The starting design was a 118-residue nanobody (VHH) directed at a virion structural protein, of which the sequence below may be a single domain. All structures and outcomes described here were computed, and none was measured.

Target: MATNFKNALGTCGTAQAVAYTAPAGRGTVITSATFCNITDNSTPNVSVSVTSGGVTKHVLFKAMVPANGTLTLKPEAQIVLKPGDTLNVQASAAAAIDYVISATEL

Starting design: QVQLQESGGGLVQAGGSLRLSCAASGTTFKNYLLGWYRQAPGKEREFVATIYLGWFINYADSVKGRFTISRDNAKNTVYLQMNSLKPEDTAVYYCAVLDVYKQEDDYWGQGTQVTVSS

Modelled complex:
Amino acid sequence: MATNFKNALGTCGTAQAVAYTAPAGRGTVITSATFCNITDNSTPNVSVSVTSGGVTKHVLFKAMVPANGTLTLKPEAQIVLKPGDTLNVQASAAAAIDYVISATEL
Amino acid sequence: QVQLQESGGGLVQAGGSLRLSCAASGTTFKNYLLGWYRQAPGKEREFVATIYLGWFINYADSVKGRFTISRDNAKNTVYLQMNSLKPEDTAVYYCAVLDVYKQEDDYWGQGTQVTVSS
Repeated sequence: MATNFKNALGTCGTAQAVAYTAPAGRGTVITSATFCNITDNSTPNVSVSVTSGGVTKHVLFKAMVPANGTLTLKPEAQIVLKPGDTLNVQASAAAAIDYVISATEL
Repeated sequence: QVQLQESGGGLVQAGGSLRLSCAASGTTFKNYLLGWYRQAPGKEREFVATIYLGWFINYADSVKGRFTISRDNAKNTVYLQMNSLKPEDTAVYYCAVLDVYKQEDDYWGQGTQVTVSS
């Protein structure tokens, strides 16, 4: 059986951008998402949202990440993406917040 | 650890029906992707059906409309109802489960033989 475990890595920009797309024909469970502030002395914020069927709703909205700190989103309530849904990210400052998203494709 | 036991295989005439069962021990199914796979002699193992959380269900195109996957969480059991069976459905059928939140390999049963005669 092929592996279902996937991750996506990147740096947040200042515009909302897709960080993960659930593939066609497969749902996806987001099992972990981390947002690491890689600056020494700034406190940018991060917003995380899901787009499904043209509707976008936030899981995090302008959540502050302290310098050298990491914000971890472990959704105990199970963020589940239908095929074609996206998980989106946005930060208040460019080149400030790295993300690592772990997912299981169904 | 998780142990899987398939049952319900056998010999059936084309057009007939069988119901496969797979009982799990050592865990509960809450966050597991549950699936059925099959392997005919000389062929690679192929996907048949999967179910997650009782509502997210996928079927291989070759079995859509004929096979139904279901689960009974109280019995820790996943089922495959196979209707309108064809000779090309002849294979060893395997139950497999995957913990969605653990980065580890699937658990597999030993398999049950299904033979469909013309």

Residues are numbered sequentially along each chain, not by an antibody scheme, and all mutations are in the binder.

The binder's L33 (CDR1) and Y52 and F56 (CDR2) gathered around the target's C-terminal L106, while its W55 lay against target V80. In CDR3, V100 and Y101 covered the target strand residue V29, and L98 and Q103 met target F5. The target's N-terminal M1 contacted binder Y37 and D106.

## Round 1: L98K

Predicted binding was much stronger with L98K in CDR3, which became the working design. The leucine had rested on target N4 and F5, whereas the lysine lay along M1 and T3. Binder A96 also gained contact with target M1, and V100 with target L106. A flexible chain with a polar tip may suit this partly polar terminus better than a branched hydrocarbon.

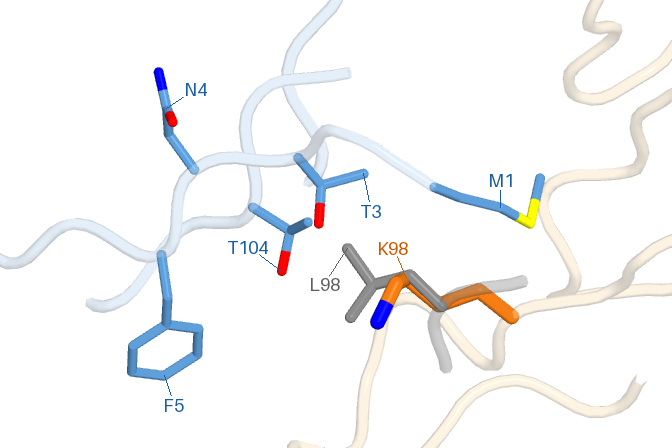
L98K near target M1, T3, N4 and F5, with the old side chain gray, the new one orange and target residues blue. These views use one predicted model apiece and draw its polar contacts as dashes; the text counts only contacts that most of the models share.

## Round 2: L34F/Q103K

L34F/Q103K was predicted to be neutral and was not kept. Position 34 in CDR1 only grazed target M1 with either side chain, and lysine at 103 leaned on target F5 as glutamine had. Binder K98 lost its contact with M1 at no evident net cost.

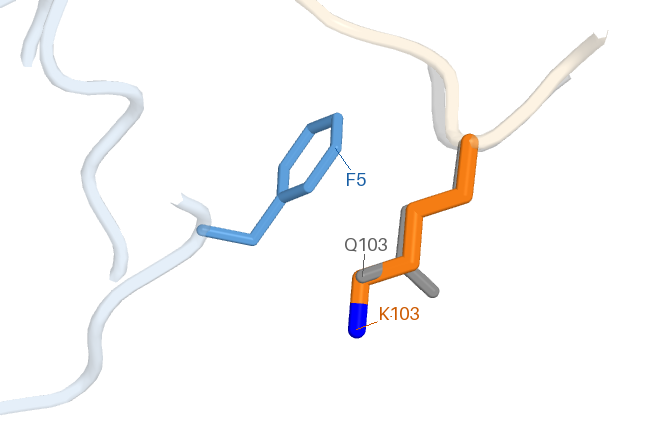
Q103K beside target F5.

## Round 3: L33I/L34W/Y52M

Computed binding went down sharply with L33I/L34W/Y52M, so the working design stood. Binder L33 had contacted target M1, and Y52 had spanned target V29, V80 and L106. The variant could not be placed reliably. Removing the aromatic ring from that hydrophobic patch is a plausible cause, although the CDR1 mutations may have contributed.

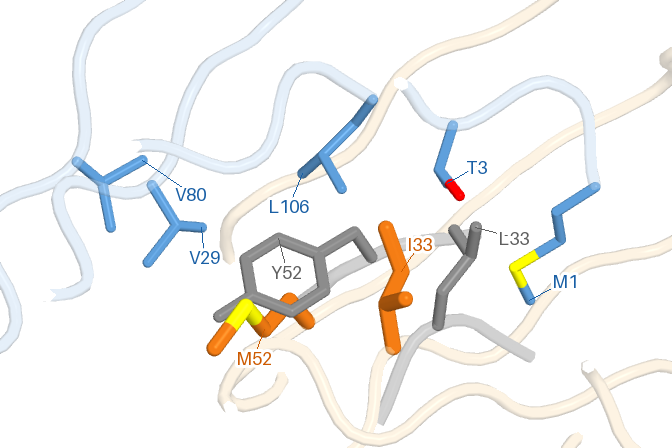
Y52M and L33I with target M1, T3, V29, V80 and L106.

## Round 4: Y32K/W55I/K98H

Y32K/W55I/K98H left predicted binding about the same and was set aside. Position 32 made no lasting contact in either form. W55 had lain against target V80 and K82, but isoleucine merely brushed V80, and H98 only skimmed the target's N-terminal segment. Binder F56 shifted from target R26 and P83 to V80 and K82, perhaps compensating for the smaller residue at 55.

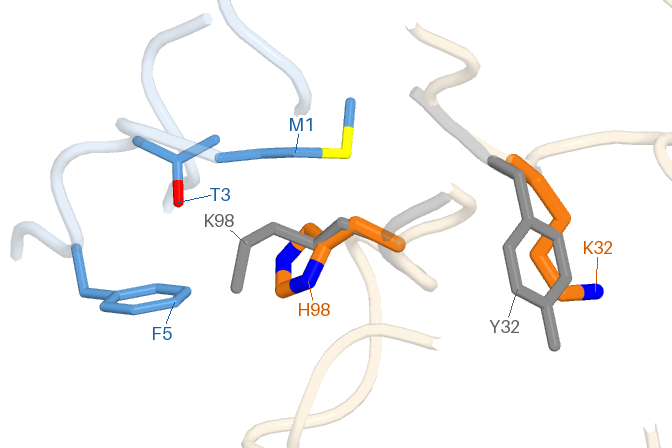
K98H and Y32K, shown with target M1, T3 and F5.

## Round 5: V100L/Y101L

The CDR3 pair V100L/Y101L was predicted to be deleterious and was dropped. L100 still met target V29 and L106 but lost the contact and backbone hydrogen bond with T104. L101 retained target T31 while giving up V29 and P75. Leucine may cover this strand less well than an aromatic ring, though neither mutation was tested alone.

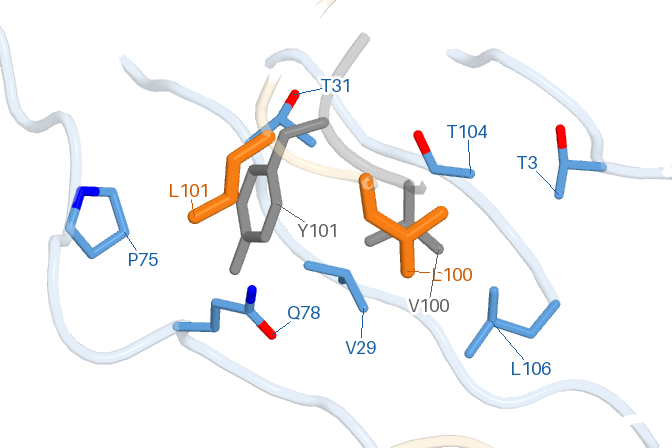
V100L and Y101L with target V29, T31, P75, T104 and L106.

## Round 6: F56I/N58R

With F56I/N58R in CDR2, computed binding went up, and both mutations were carried forward. N58 had made no stable contact. Arginine reached the backbone of target A2 and L106, hydrogen bonding to both ends of the chain, and lay against target R26 despite their like charges. I56 kept target G27 and L106 and exchanged R26 and P83 for V80.

Elsewhere, binder Y37 gained a hydrogen bond to the A2 backbone, while V100 lost its bond to target T104. The new polar contacts probably outweighed the losses, but the credit belongs to the pair.

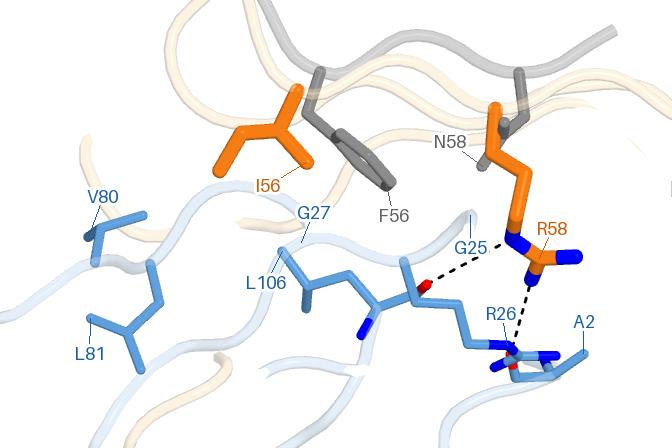
F56I and N58R among target A2, R26, G27, V80 and L106.

## Round 7: L34V/Y101W

Predicted binding was essentially unchanged by L34V/Y101W, and the working design stayed. Tryptophan kept target V29 and P75 and traded T31 for Q78 and V80. Binder I56 lost V80 at the same time, so coverage may simply have been redistributed. Position 34 remained at the fringe of target M1.

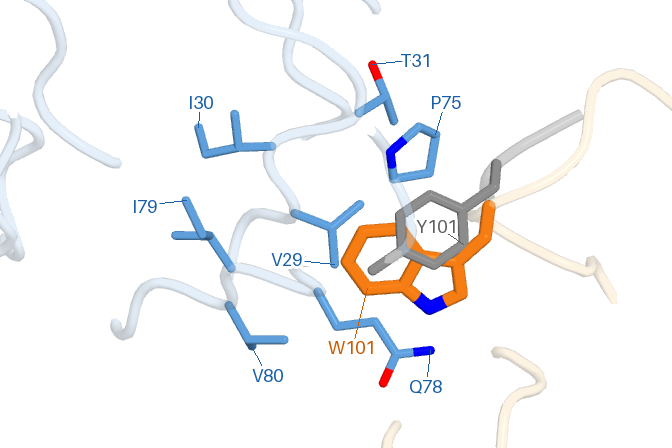
Y101W with target V29, T31, P75, Q78 and V80.

## Round 8: T50V/Y101W

T50V/Y101W was also predicted to be neutral and was not adopted. Position 50 in CDR2 scarcely reached target M1 as threonine or valine. The tryptophan again extended to target Q78 and V80, this time keeping T31 instead of P75. Binder I56 lost V80, and K98 lost target T3.

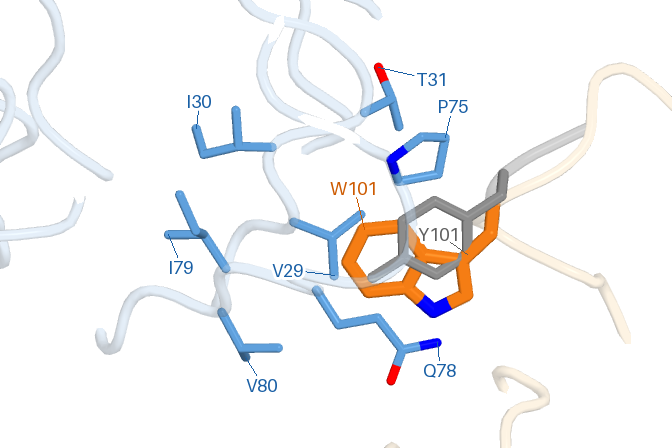
Y101W alongside target V29, T31, P75, Q78 and V80.

## Round 9: Y32K/G54D/Y101W

Y32K/G54D/Y101W was predicted to be beneficial and became the working design. W101 lay on target V29, Q78 and V80, much as in the previous two rounds, and binder I56 again lost V80. Neither position 32 in CDR1 nor 54 in CDR2 engaged the target steadily, before or after. The contacts therefore do not explain why this combination fared better, and no single mutation can be credited.

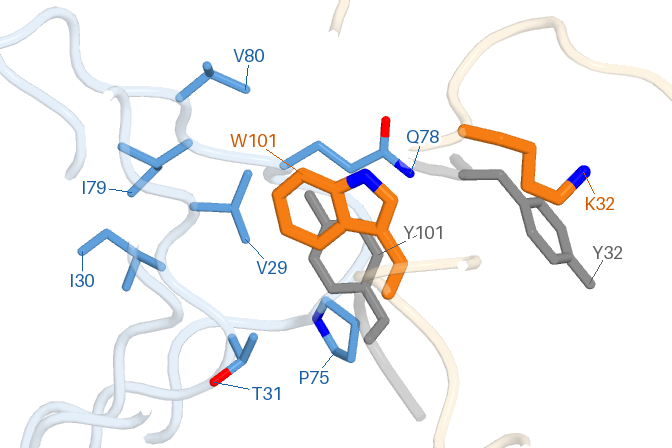
Y101W and Y32K, shown with target V29, T31, P75, Q78 and V80.

## Round 10: L33Q

L33Q alone made predicted binding much weaker and was discarded. Glutamine kept the leucine's contacts with target M1 and L106 and added a hydrogen bond to T3. However, binder N31 lost its hydrogen bond to target Q78, and both Y52 and W101 lost target V80. A polar amide probably fits poorly between two hydrophobic side chains, even with a bonding partner nearby.

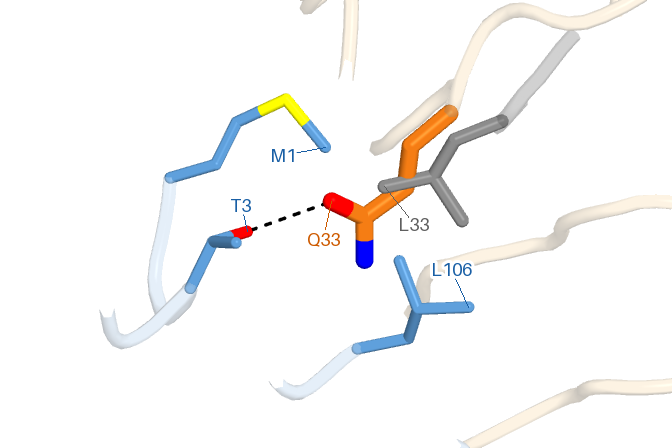
L33Q with target M1, T3 and L106.

## Round 11: L33I/A96G

Computed binding fell steeply with L33I/A96G, which was not kept. Isoleucine contacted target M1, T3 and L106, while glycine at 96 in CDR3 lacked the methyl group that had met M1. Binder Y52 and W101 again lost target V80. Altered branching at 33, a looser seat for M1, or both could be responsible.

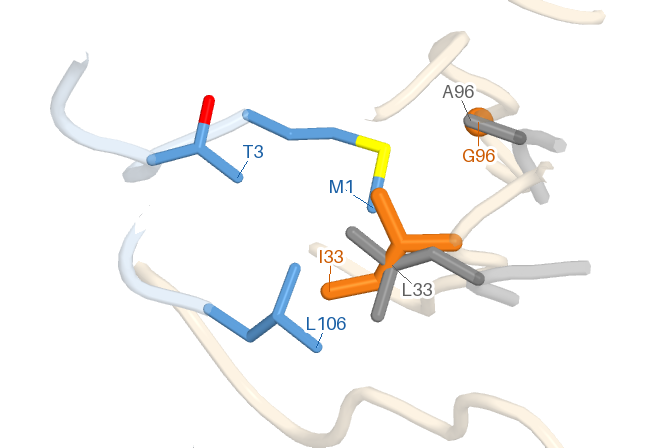
L33I and A96G near target M1, T3 and L106.

## Round 12: W55R/D106V

W55R/D106V was predicted to be strongly deleterious, leaving the working design in place. R55 kept target V80 but lost K82, whose positive charge may disfavor an arginine neighbor. In CDR3, V106 still touched target M1 but could not replace the aspartate's hydrogen bond to its backbone. Binder R58 also lost its hold on target A2 and R26.

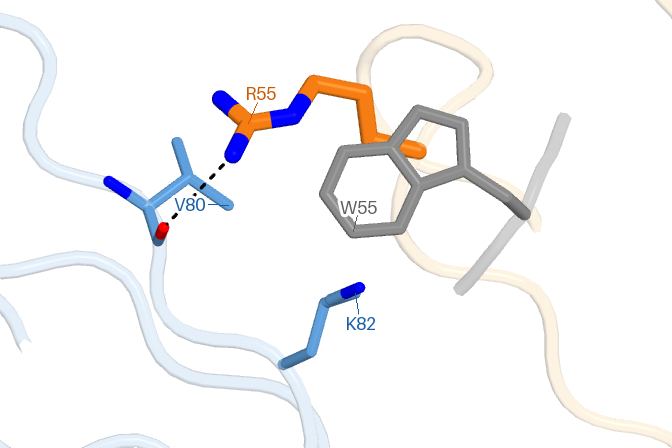
W55R beside target V80 and K82.

## Round 13: L34Y/L53F/D106G

Predicted binding was weaker with L34Y/L53F/D106G, and the variant was dropped. L53 in CDR2 had rested on target V80, but phenylalanine found no lasting contact. G106 gave up both packing and hydrogen bonding with target M1, and Y34 remained peripheral. A new hydrogen bond from binder K98 to target T3 apparently did not make up for these losses.

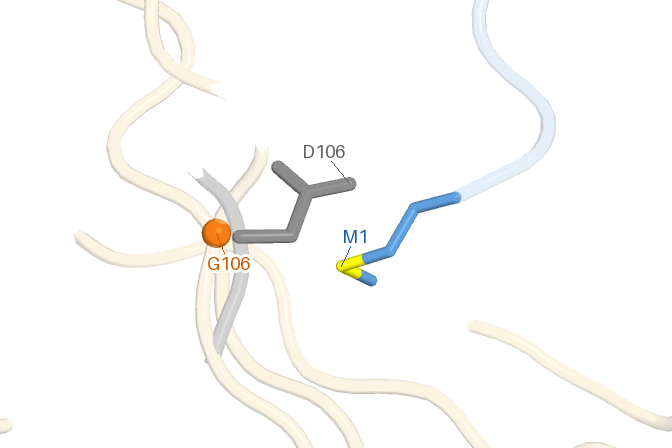
D106G next to target M1.

## Round 14: L34T/V100I/D106E

L34T/V100I/D106E lowered computed binding and was not retained. I100 still met target V29 and L106, E106 kept the hydrogen bond to target M1, and T34 stayed marginal. These direct contacts do not explain the decline. The larger side chains may have nudged the interface, since binder N31 lost its bond to target Q78 and W101 lost target V80.

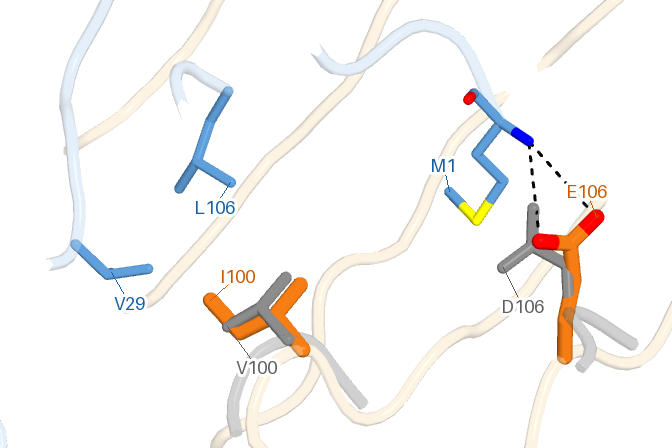
V100I and D106E with target M1, V29 and L106.

## Round 15: Y52D/K98R

Y52D/K98R gave far weaker predicted binding and was rejected. No dependable binding geometry emerged. Y52 had covered target V29, V80 and L106, and K98 had lain on target T3. A short, charged aspartate would be a poor match for the hydrophobic patch, although an effect of K98R cannot be excluded.

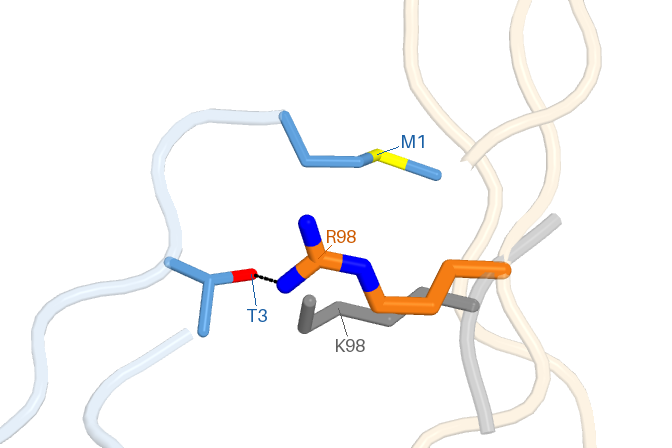
K98R near target M1 and T3.

## Round 16: L33D

The single mutation L33D was predicted to be highly deleterious and was not kept. Like glutamine, aspartate stayed against target M1 and L106 and hydrogen bonded to T3. Binder Y52 lost target V80, and R58 lost target A2 and R26. Together with round 10, this suggested that a hydrogen bond here cannot repay the loss of a nonpolar side chain.

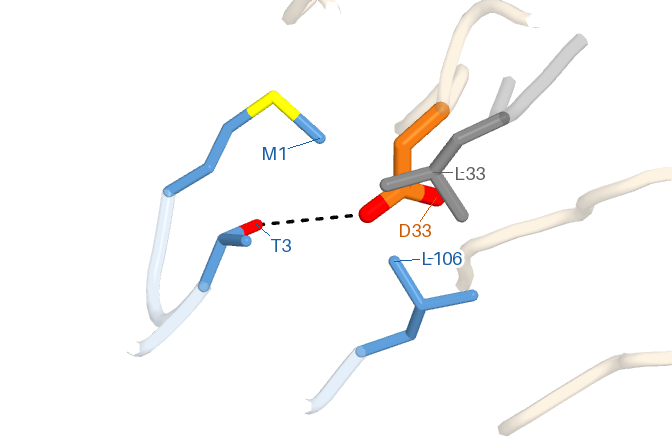
L33D with target M1, T3 and L106.

## Round 17: Y52W/W55M/D106Y

Computed binding dropped greatly with Y52W/W55M/D106Y, so the working design was unchanged. The modelled complex was too uncertain to assign contacts. The mutations altered the binder's cover of target V29, V80, K82 and L106 and removed the aspartate bonded to M1. Keeping position 52 aromatic was not enough in this combination.

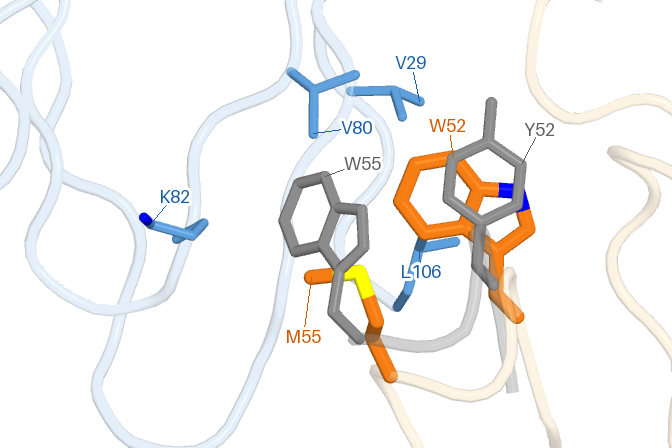
Y52W and W55M with target V29, V80, K82 and L106.

## Round 18: G35I/R58Y/W101L

G35I/R58Y/W101L weakened predicted binding severely and was discarded. Its placement on the target was again unreliable. Tyrosine probably could not reproduce the bonds from R58 to target A2 and L106, and leucine offered less surface than W101. Isoleucine also added bulk in CDR1, where G35 had just reached target M1. Any of these could have mattered.

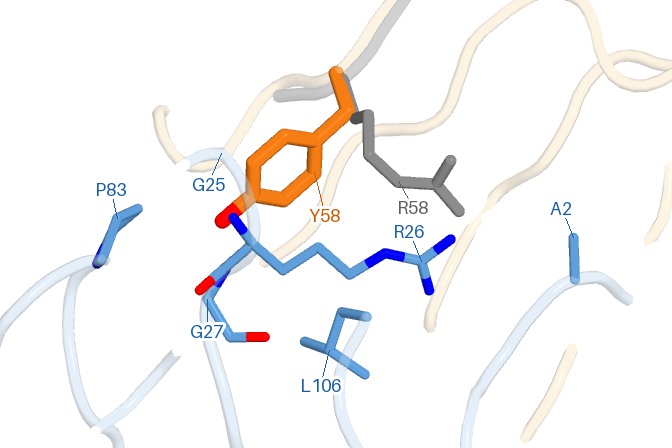
R58Y, with the variant laid onto the earlier design's pose, near target A2, R26, G27 and L106.

## Round 19: Y52R

Y52R by itself was predicted to be strongly deleterious and was not adopted. The variant had no well-defined position on the target. This isolated position 52, where a flexible, charged side chain presumably could not replace a flat ring on target V29, V80 and L106. Every other variant lacking Y52 had fared similarly.

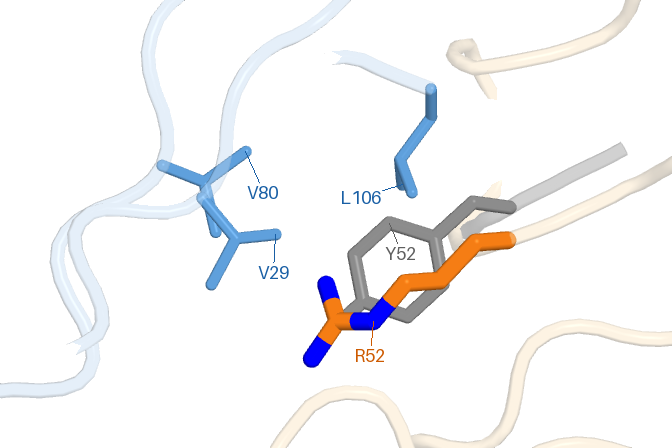
Y52R with target V29, V80 and L106.

## The final design

The working design from round 9 was the best overall, with much stronger predicted binding than the start and a confidently modelled interface. It carried Y32K/G54D/F56I/N58R/L98K/Y101W.

Final design: QVQLQESGGGLVQAGGSLRLSCAASGTTFKNKLLGWYRQAPGKEREFVATIYLDWIIRYADSVKGRFTISRDNAKNTVYLQMNSLKPEDTAVYYCAVKDVWKQEDDYWGQGTQVTVSS

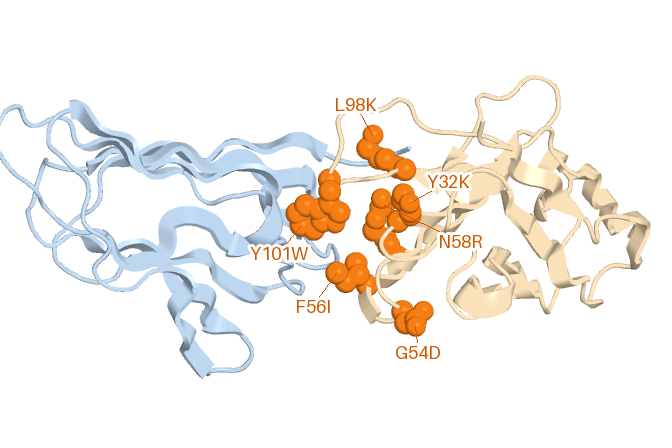
The whole final complex, with the target pale blue, the binder pale orange and side chains that differ from the start as orange spheres.

## What the target wants from a binder

The predictions favored a binder that covers the hydrophobic patch of target V29, V80 and L106 while holding the neighboring N-terminus. The clearest preferences were tyrosine at binder position 52, over the patch, and leucine at 33, against target M1 and L106. Binder L53, W55, V100 and an aromatic residue at 101 extended this nonpolar cover, though the evidence for them came from combined mutations.

Around that core, the predictions favored polar side chains that reach the target's termini: lysine rather than leucine at 98, arginine at 58 (introduced with I56) bonding to the backbone of target A2 and L106, and aspartate at 106 bonding to that of target M1. Positions 34, 50 and 103 tolerated some change.

The predictions argued against polar or charged residues at 33, replacing Y52, and combinations that loosened the binder's hold on M1 through A96 or D106. Conservative substitutions were not reliably safe, and an added hydrogen bond did not compensate for a polar group in the hydrophobic core.